# Design review: a nanobody against FabG

A phenylalanine on a β-strand is the landmark of this site on FabG, a 3-oxoacyl-[acyl-carrier-protein] reductase from Alphaproteobacteria. Beside the strand lies a helix bearing acidic side chains.

Target sequence: MKTALITGAARGIGLATADVLIEAGWQVALVDRDGDALAEAVTTRDNVHGIFCDVSDPDAVDGMITETLRHFGRIDGLVNNAGVADFGPIEETGFDRWKTVMETNLDGVFLCTQAATPALKDSRGAIVNIASISGLRASTLRVAYGTSKAAVIQLTLQQAVELGEYGIRANAVCPGPVKTKLAMAVHSQDIIDAYHDAIPLNRYGSEREIADVIAFLLSDKASFVTGQTIAADGGFEATGVGLPALRK

Starting nanobody (VHH) sequence: QVQLQESGGGLVQPGGSLRLSCAASGFTFSKAIMNWVRQAPGEGREWVSSITGSGRYTYYADSVKGRFTIARDNVKNTLYLLMDSLKSDDTAVYYCARLKGGYPIYGGTYDSWGQGTQVTVSS

Here is the predicted structure of the unmutated complex.
Amino acid sequence: MKTALITGAARGIGLATADVLIEAGWQVALVDRDGDALAEAVTTRDNVHGIFCDVSDPDAVDGMITETLRHFGRIDGLVNNAGVADFGPIEETGFDRWKTVMETNLDGVFLCTQAATPALKDSRGAIVNIASISGLRASTLRVAYGTSKAAVIQLTLQQAVELGEYGIRANAVCPGPVKTKLAMAVHSQDIIDAYHDAIPLNRYGSEREIADVIAFLLSDKASFVTGQTIAADGGFEATGVGLPALRK
Amino acid sequence: QVQLQESGGGLVQPGGSLRLSCAASGFTFSKAIMNWVRQAPGEGREWVSSITGSGRYTYYADSVKGRFTIARDNVKNTLYLLMDSLKSDDTAVYYCARLKGGYPIYGGTYDSWGQGTQVTVSS
């Protein structure tokens, strides 16, 4: 039975990915630093094992790998999904806030991959790193977030090139706007309308739609796919300047 | 600075009851997974019970299930352990601890500890 280790797995894309993989016959280590959300996710699911871990802490990450191997005996897929956002003007982004974003979004991917590499060599497994369209193109008020996600994209290339000789594949997924409880609660109708107009598919994606791409990249159907960055964003990144006025 | 202070220990006869308290400060108590861990004389530490930040999910070692109840008061930043039907095997120093990593039932690591409170169950 294949095992996936998913960070940021108590909610959102991470949890949806866990559910897709469980349906496909995998067992899953659900990793998160939000204890209540993690307990909720674990209590309602079979074939999962919850691990409390802050991915920015190297000792916690080492313990996470040890516990996953103790419980499941293998790691066939690593999904680096844990991340934080900090939004604001570049001139008001304090260095402490910058460091906080980098420690989770970038260092966490590095630490988790490094710690999982021996197990991934044994299984000839696969890595999927969750970046963002903000790592492909600048997004308003996302200086630390976007920079961290661009760095994750480059780190994915390094992983693919260096680990390929061991049969390990590594790819990045760049989600666009996703319909989450938080997004729907805080996005004004003006923001929603603007995204709908700018996205060629004219809607937000679902967490399940992103999870399906992640599961494909972890599967044997993607056996020759490595070092790639896939925007799962309804076409958002592919558009240059979509001007609705040109249709009149 | 993180501070954890246990109290409520004492001497009790087998079958008796005690309530332990742990006053917490220096961190966001309501977000922390809190734990009771005990150490009998000459033995290693044994995980007893855990509770999530909201209090919604609780966990117990098999040795204490049905006899002990963990609770928390997030207004007073206080963790509790209600111990009933005490046995001589429950004699130990009881520590309040904050989970750093792992999962309660399967072992964890802790980054903050209290000084402990002695519970002695003797006939």

The structures and binding effects described here are computed estimates that still need experimental confirmation. Numbering is sequential along each chain and follows no antibody scheme.

The phenylalanine, target F52, was contacted by the binder's CDR1 and CDR3, while CDR2 met the target helix at D36, A39 and E40. Each variant was built on the working design, meaning the best so far, which at first was the starting nanobody.

## CDR2 on the helix and CDR3 on the strand

G53K/G102V replaced two binder glycines whose backbones made hydrogen bonds, G53 to target D36 and G102 to the backbone of target F52. With these swaps, recognition of the target was predicted to deteriorate sharply, and the working design stood. No reliable pose emerged. Side chains may have crowded a close backbone approach, but the effect could not be assigned to either position.

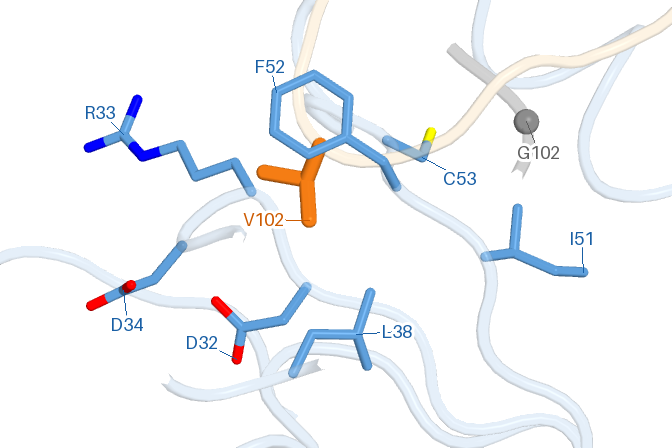
G102V laid onto the earlier pose near target I51, F52 and C53, with the old side chain gray, the new one orange and target residues blue. In every panel, a dashed line is a polar contact in that particular model; only those that persist from model to model count as bonds in the text.

R56T/Y57K changed binder R56, which formed a salt bridge with target E40, and Y57, which lay against target A39 and E40 and hydrogen-bonded to the latter. The pair left the binder's modelled hold far looser and was dropped. The variant could not be placed with confidence. Lysine kept a positive charge in the loop, so charge alone seemed a poor substitute for the original arginine and ring.

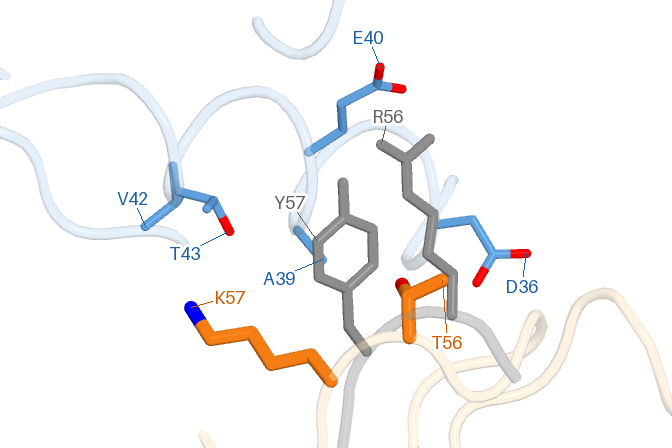
R56T/Y57K with target D36, A39, E40 and T43.

G53A/Y59L added a methyl group where the binder's backbone met target D36 and replaced a tyrosine that only grazed target A39. Relative to the working design, predicted binding deteriorated greatly, and neither swap was kept. There was no dependable pose, and the old contacts did not explain so large a loss.

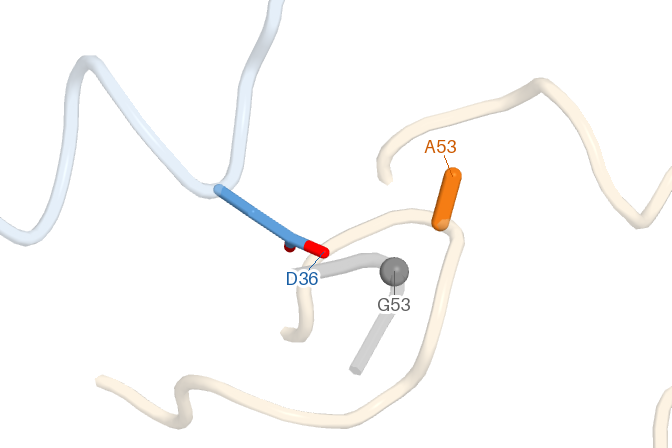
G53A beside target D36.

Y57F/G102L removed the binder hydroxyl at the contact with target E40 and put leucine where glycine had paired with the backbone of target F52. Recognition was expected to deteriorate severely under these swaps, so they were set aside. No convincing complex was modelled. A lost hydrogen bond, added bulk against the strand, or both could have been responsible.

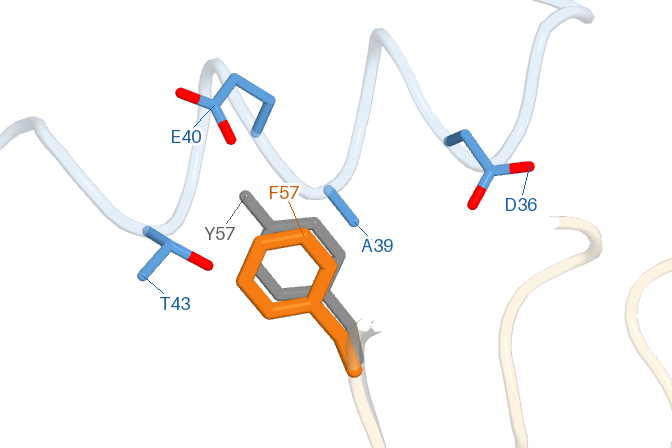
Y57F laid onto the earlier pose near target A39, E40 and T43.

T52K/Y57R put positive charges in place of binder T52, which touched and hydrogen-bonded to target D36, and Y57, which rested on target A39 and E40. This left the predicted hold much looser, and the working design stayed. The binder found no clear position. Although the charges complemented the helix, long flexible side chains may have been unable to reproduce the fit of threonine and tyrosine.

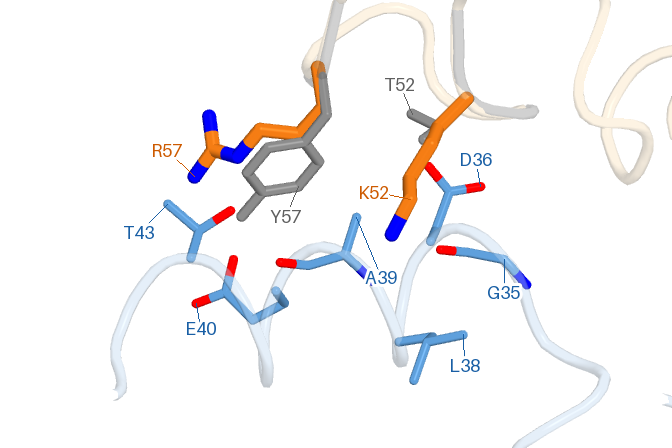
T52K/Y57R laid onto the earlier pose near target G35, D36, A39 and E40.

G55K/Y106N altered binder G55, in faint contact with target D36, and Y106, which leaned on target H49. Computed binding deteriorated relative to the working design, and the pair was not retained. With the pose uncertain, the contacts could not show whether the added lysine or the smaller, polar asparagine mattered more.

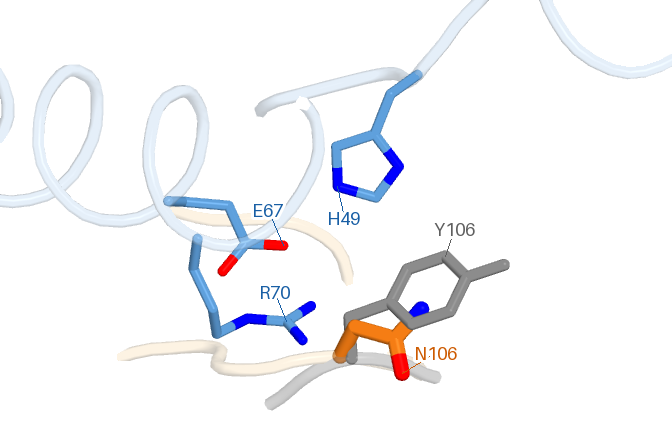
Y106N with target H49, E67 and R70.

S54N/L99Y exchanged binder S54, hydrogen-bonded to target D36 through both backbone and hydroxyl, and L99, which sat against target F52. With both swaps made, predicted recognition deteriorated steeply, and the variant was discarded. It gave no trustworthy pose. Asparagine may have disturbed the bonding around the aspartate, or tyrosine may have fitted poorly beside the target's ring.

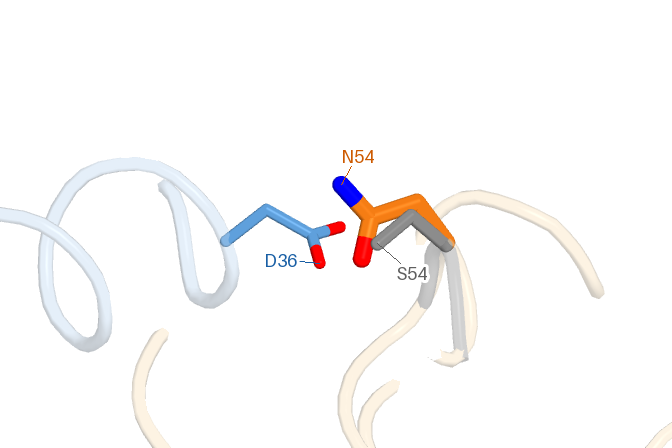
S54N laid onto the earlier pose beside target D36.

T52S/G102F trimmed a methyl group from the threonine touching target D36 and added a ring to the glycine paired with target F52. The swaps left the modelled grip far looser and were not carried forward. No settled pose was found. Since serine retained a hydroxyl, bulk at binder position 102 was the likelier cause, although the pair did not isolate it.

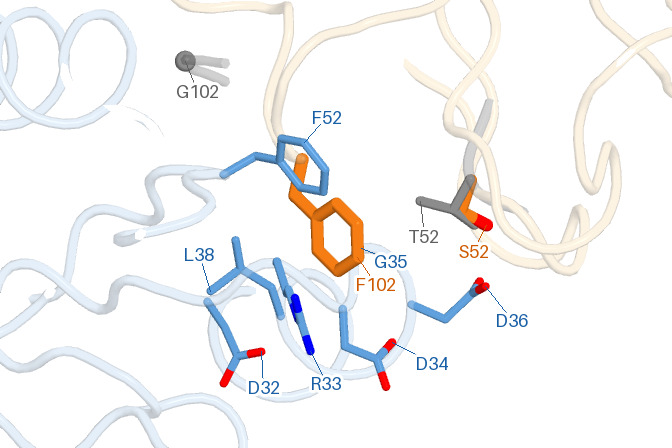
T52S/G102F laid onto the earlier pose near target G35, D36 and F52.

## CDR3 along the strand

Y103L/Y106D replaced the binder tyrosines resting on target G50 and H49, respectively. Against the working design, predicted binding deteriorated greatly, and both swaps were rejected. The variant had no reliable placement. Leucine may have matched the strand less well than a flat ring, and aspartate may have been unwelcome near target E67.

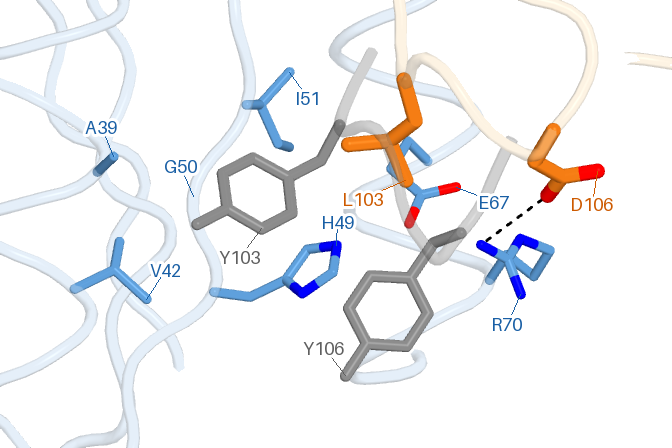
Y103L/Y106D with target H49, G50, E67 and R70.

G101Q/Y106H changed binder G101, which only brushed target F52, and Y106, the neighbor of target H49. With these swaps, recognition was predicted to improve greatly, and the variant became the working design.

Binder Q101 lay against target F52 and C53 and hydrogen-bonded to the backbone of target D54, while H106 made no lasting contact. The pose shifted, adding backbone hydrogen bonds between binder G102 and target M64 and between binder Y103 and target F52, and bringing binder P104 onto target H49. In exchange, binder I33 left target G35, Y103 left target G50, and Y57 lost its hydrogen bond to target E40. The new side chain at 101 and the fuller backbone pairing plausibly explained the gain, but either swap could have prompted the shift.

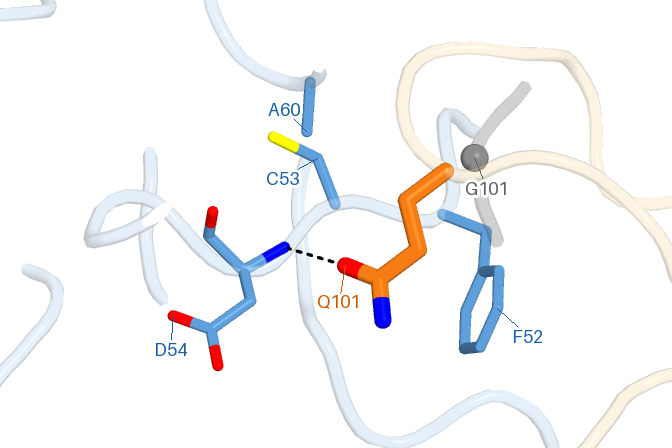
G101Q with target F52, C53, D54 and A60.

## The contacts around target D36 and F52

S54Q/Q101M replaced the binder serine bonded to target D36 and the glutamine that reached across target F52 and C53 to D54. The pair left the predicted hold tighter, and this variant became the working design, with H106 carried along.

Binder M101 gave up the hydrogen bond but lay along target F52, C53 and D54. Binder Q54 kept its backbone bond to target D36 and rested against that residue, while the backbones of binder G53, G55 and R56 picked up bonds to it as well. Backbone amides are good partners for a carboxylate, and methionine suits an aromatic neighbor, so either swap may have helped.

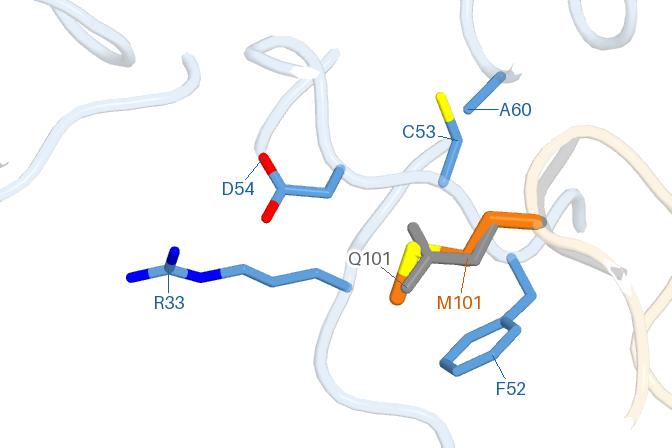
Q101M with target R33, F52, C53 and D54.

G102V/I105M changed binder G102, now bonded to the backbones of target F52 and M64, and I105, which sat against target L38 and A39. Relative to the new working design, computed binding deteriorated sharply, and the swaps were dropped. No credible pose remained. A branched side chain at 102 could have held the backbones apart, though methionine's share was unknown.

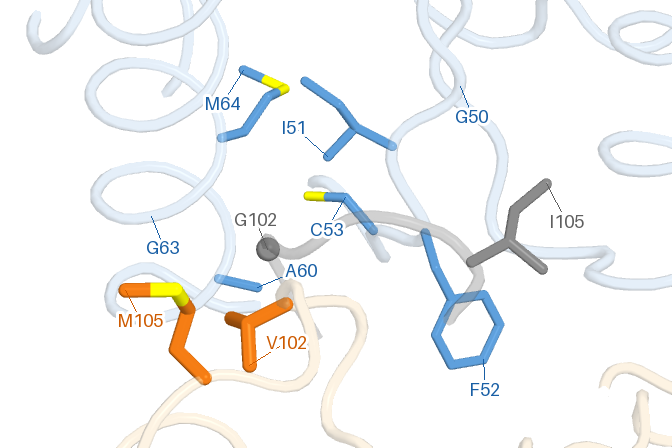
G102V/I105M laid onto the earlier pose near target F52, G63 and M64.

G102I/I105Y placed larger residues at the same positions, again replacing the glycine between target F52 and M64 and the isoleucine on target L38 and A39. Recognition was expected to deteriorate severely, so the working design was kept. The complex could not be modelled with confidence. Crowding at either position was a reasonable inference.

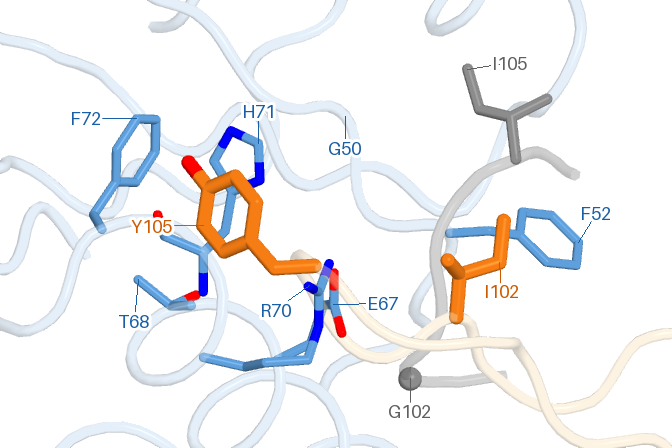
G102I/I105Y laid onto the earlier pose near target G50, F52, E67 and H71.

I33F/G102A enlarged the CDR1 residue touching target F52 and added just a methyl group to the glycine bonded to target F52 and M64. This left the modelled hold far looser, and neither swap was adopted. The pose was unresolved. Even alanine may have been too large at 102, although the new ring at 33 could also have interfered.

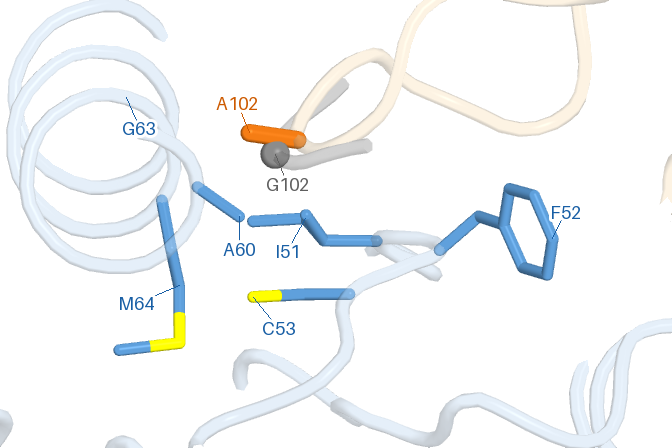
G102A with target F52, A60, G63 and M64.

Q54S/M101F restored serine in place of the glutamine on target D36 and put a ring where methionine had lain along target F52, C53 and D54. Predicted binding deteriorated relative to the working design, which was retained.

The pose shifted, and binder F101 settled on target A60 and G63. Binder S54 regained its side-chain bond to target D36, I33 returned to target G35, and K100 formed salt bridges with target D57 and D59. However, binder G55 and R56 lost their backbone bonds to target D36, and R56 no longer rested against it. The new contacts apparently did not repay the disruption at the strand and the aspartate.

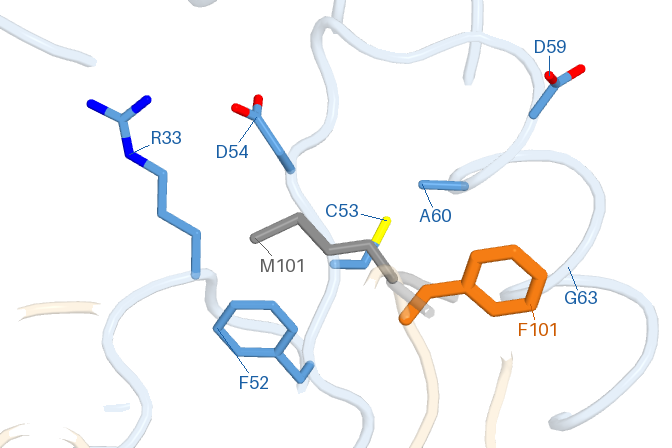
M101F with target F52, D54, A60 and G63.

G53F/R56D replaced two binder residues whose backbones bonded to target D36, of which R56 also leaned on that residue and formed the salt bridge with target E40. With these swaps, recognition was predicted to deteriorate, and the working design stayed.

Binder F53 kept the backbone bond and spread over target D34, G35, D36 and F52, so a large side chain could be accommodated there. Binder D56 made no stable contact, T52 lost its packing against target G35 and D36, and G55 lost its bond to target D36. Reversing a charge beside the acidic helix probably cost affinity in the model, though the ring may also have displaced its neighbors.

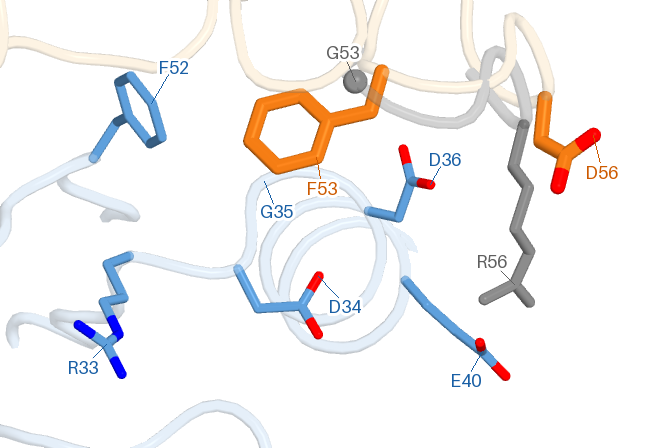
G53F/R56D with target D34, G35, D36, E40 and F52.

## The whole interface

The best design overall carried S54Q/G101M/Y106H. It was predicted to bind far better than the starting nanobody, and its interface was modelled with confidence.

Final sequence: QVQLQESGGGLVQPGGSLRLSCAASGFTFSKAIMNWVRQAPGEGREWVSSITGQGRYTYYADSVKGRFTIARDNVKNTLYLLMDSLKSDDTAVYYCARLKMGYPIHGGTYDSWGQGTQVTVSS

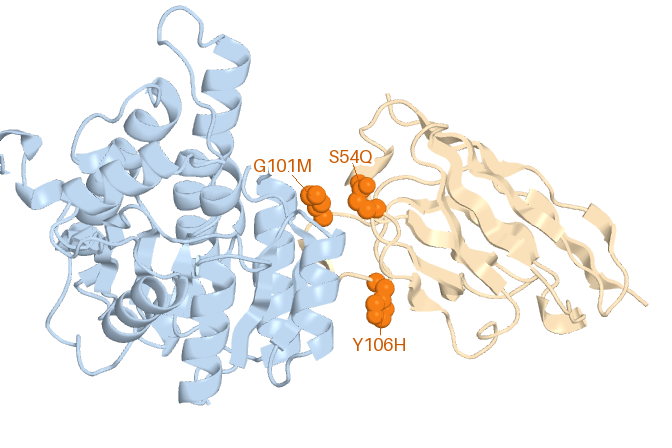
The final complex, with the target pale blue, the binder pale orange and the side chains of S54Q/G101M/Y106H as orange spheres.

At the helix, the predictions favored a CDR2 loop that cupped target D36 with the backbone of binder residues 53 to 56 and the small hydroxyl side chain of T52. Binder Q54 added packing, R56 supplied a positive charge for target E40, and Y57 laid a ring over target A39 and E40.

At the strand, they favored hydrophobic, nonaromatic side chains around target F52, namely binder I33, L99 and the long, flexible M101. Binder G102 and Y103 paired with the target backbone, P104 met target H49 and E67, and I105 gave target L38 and A39 an aliphatic partner. Binder position 106 needed no steady contact in this pose.

The most consistent predicted warning was against any side chain at binder position 102, since every variant carrying one fared far worse. Variants that introduced lysine or arginine into CDR2, removed R56, or put aromatic rings at binder positions 33, 53, 99 or 101 were also disfavored. All swaps came in pairs, so each of these single-position preferences remains an inference.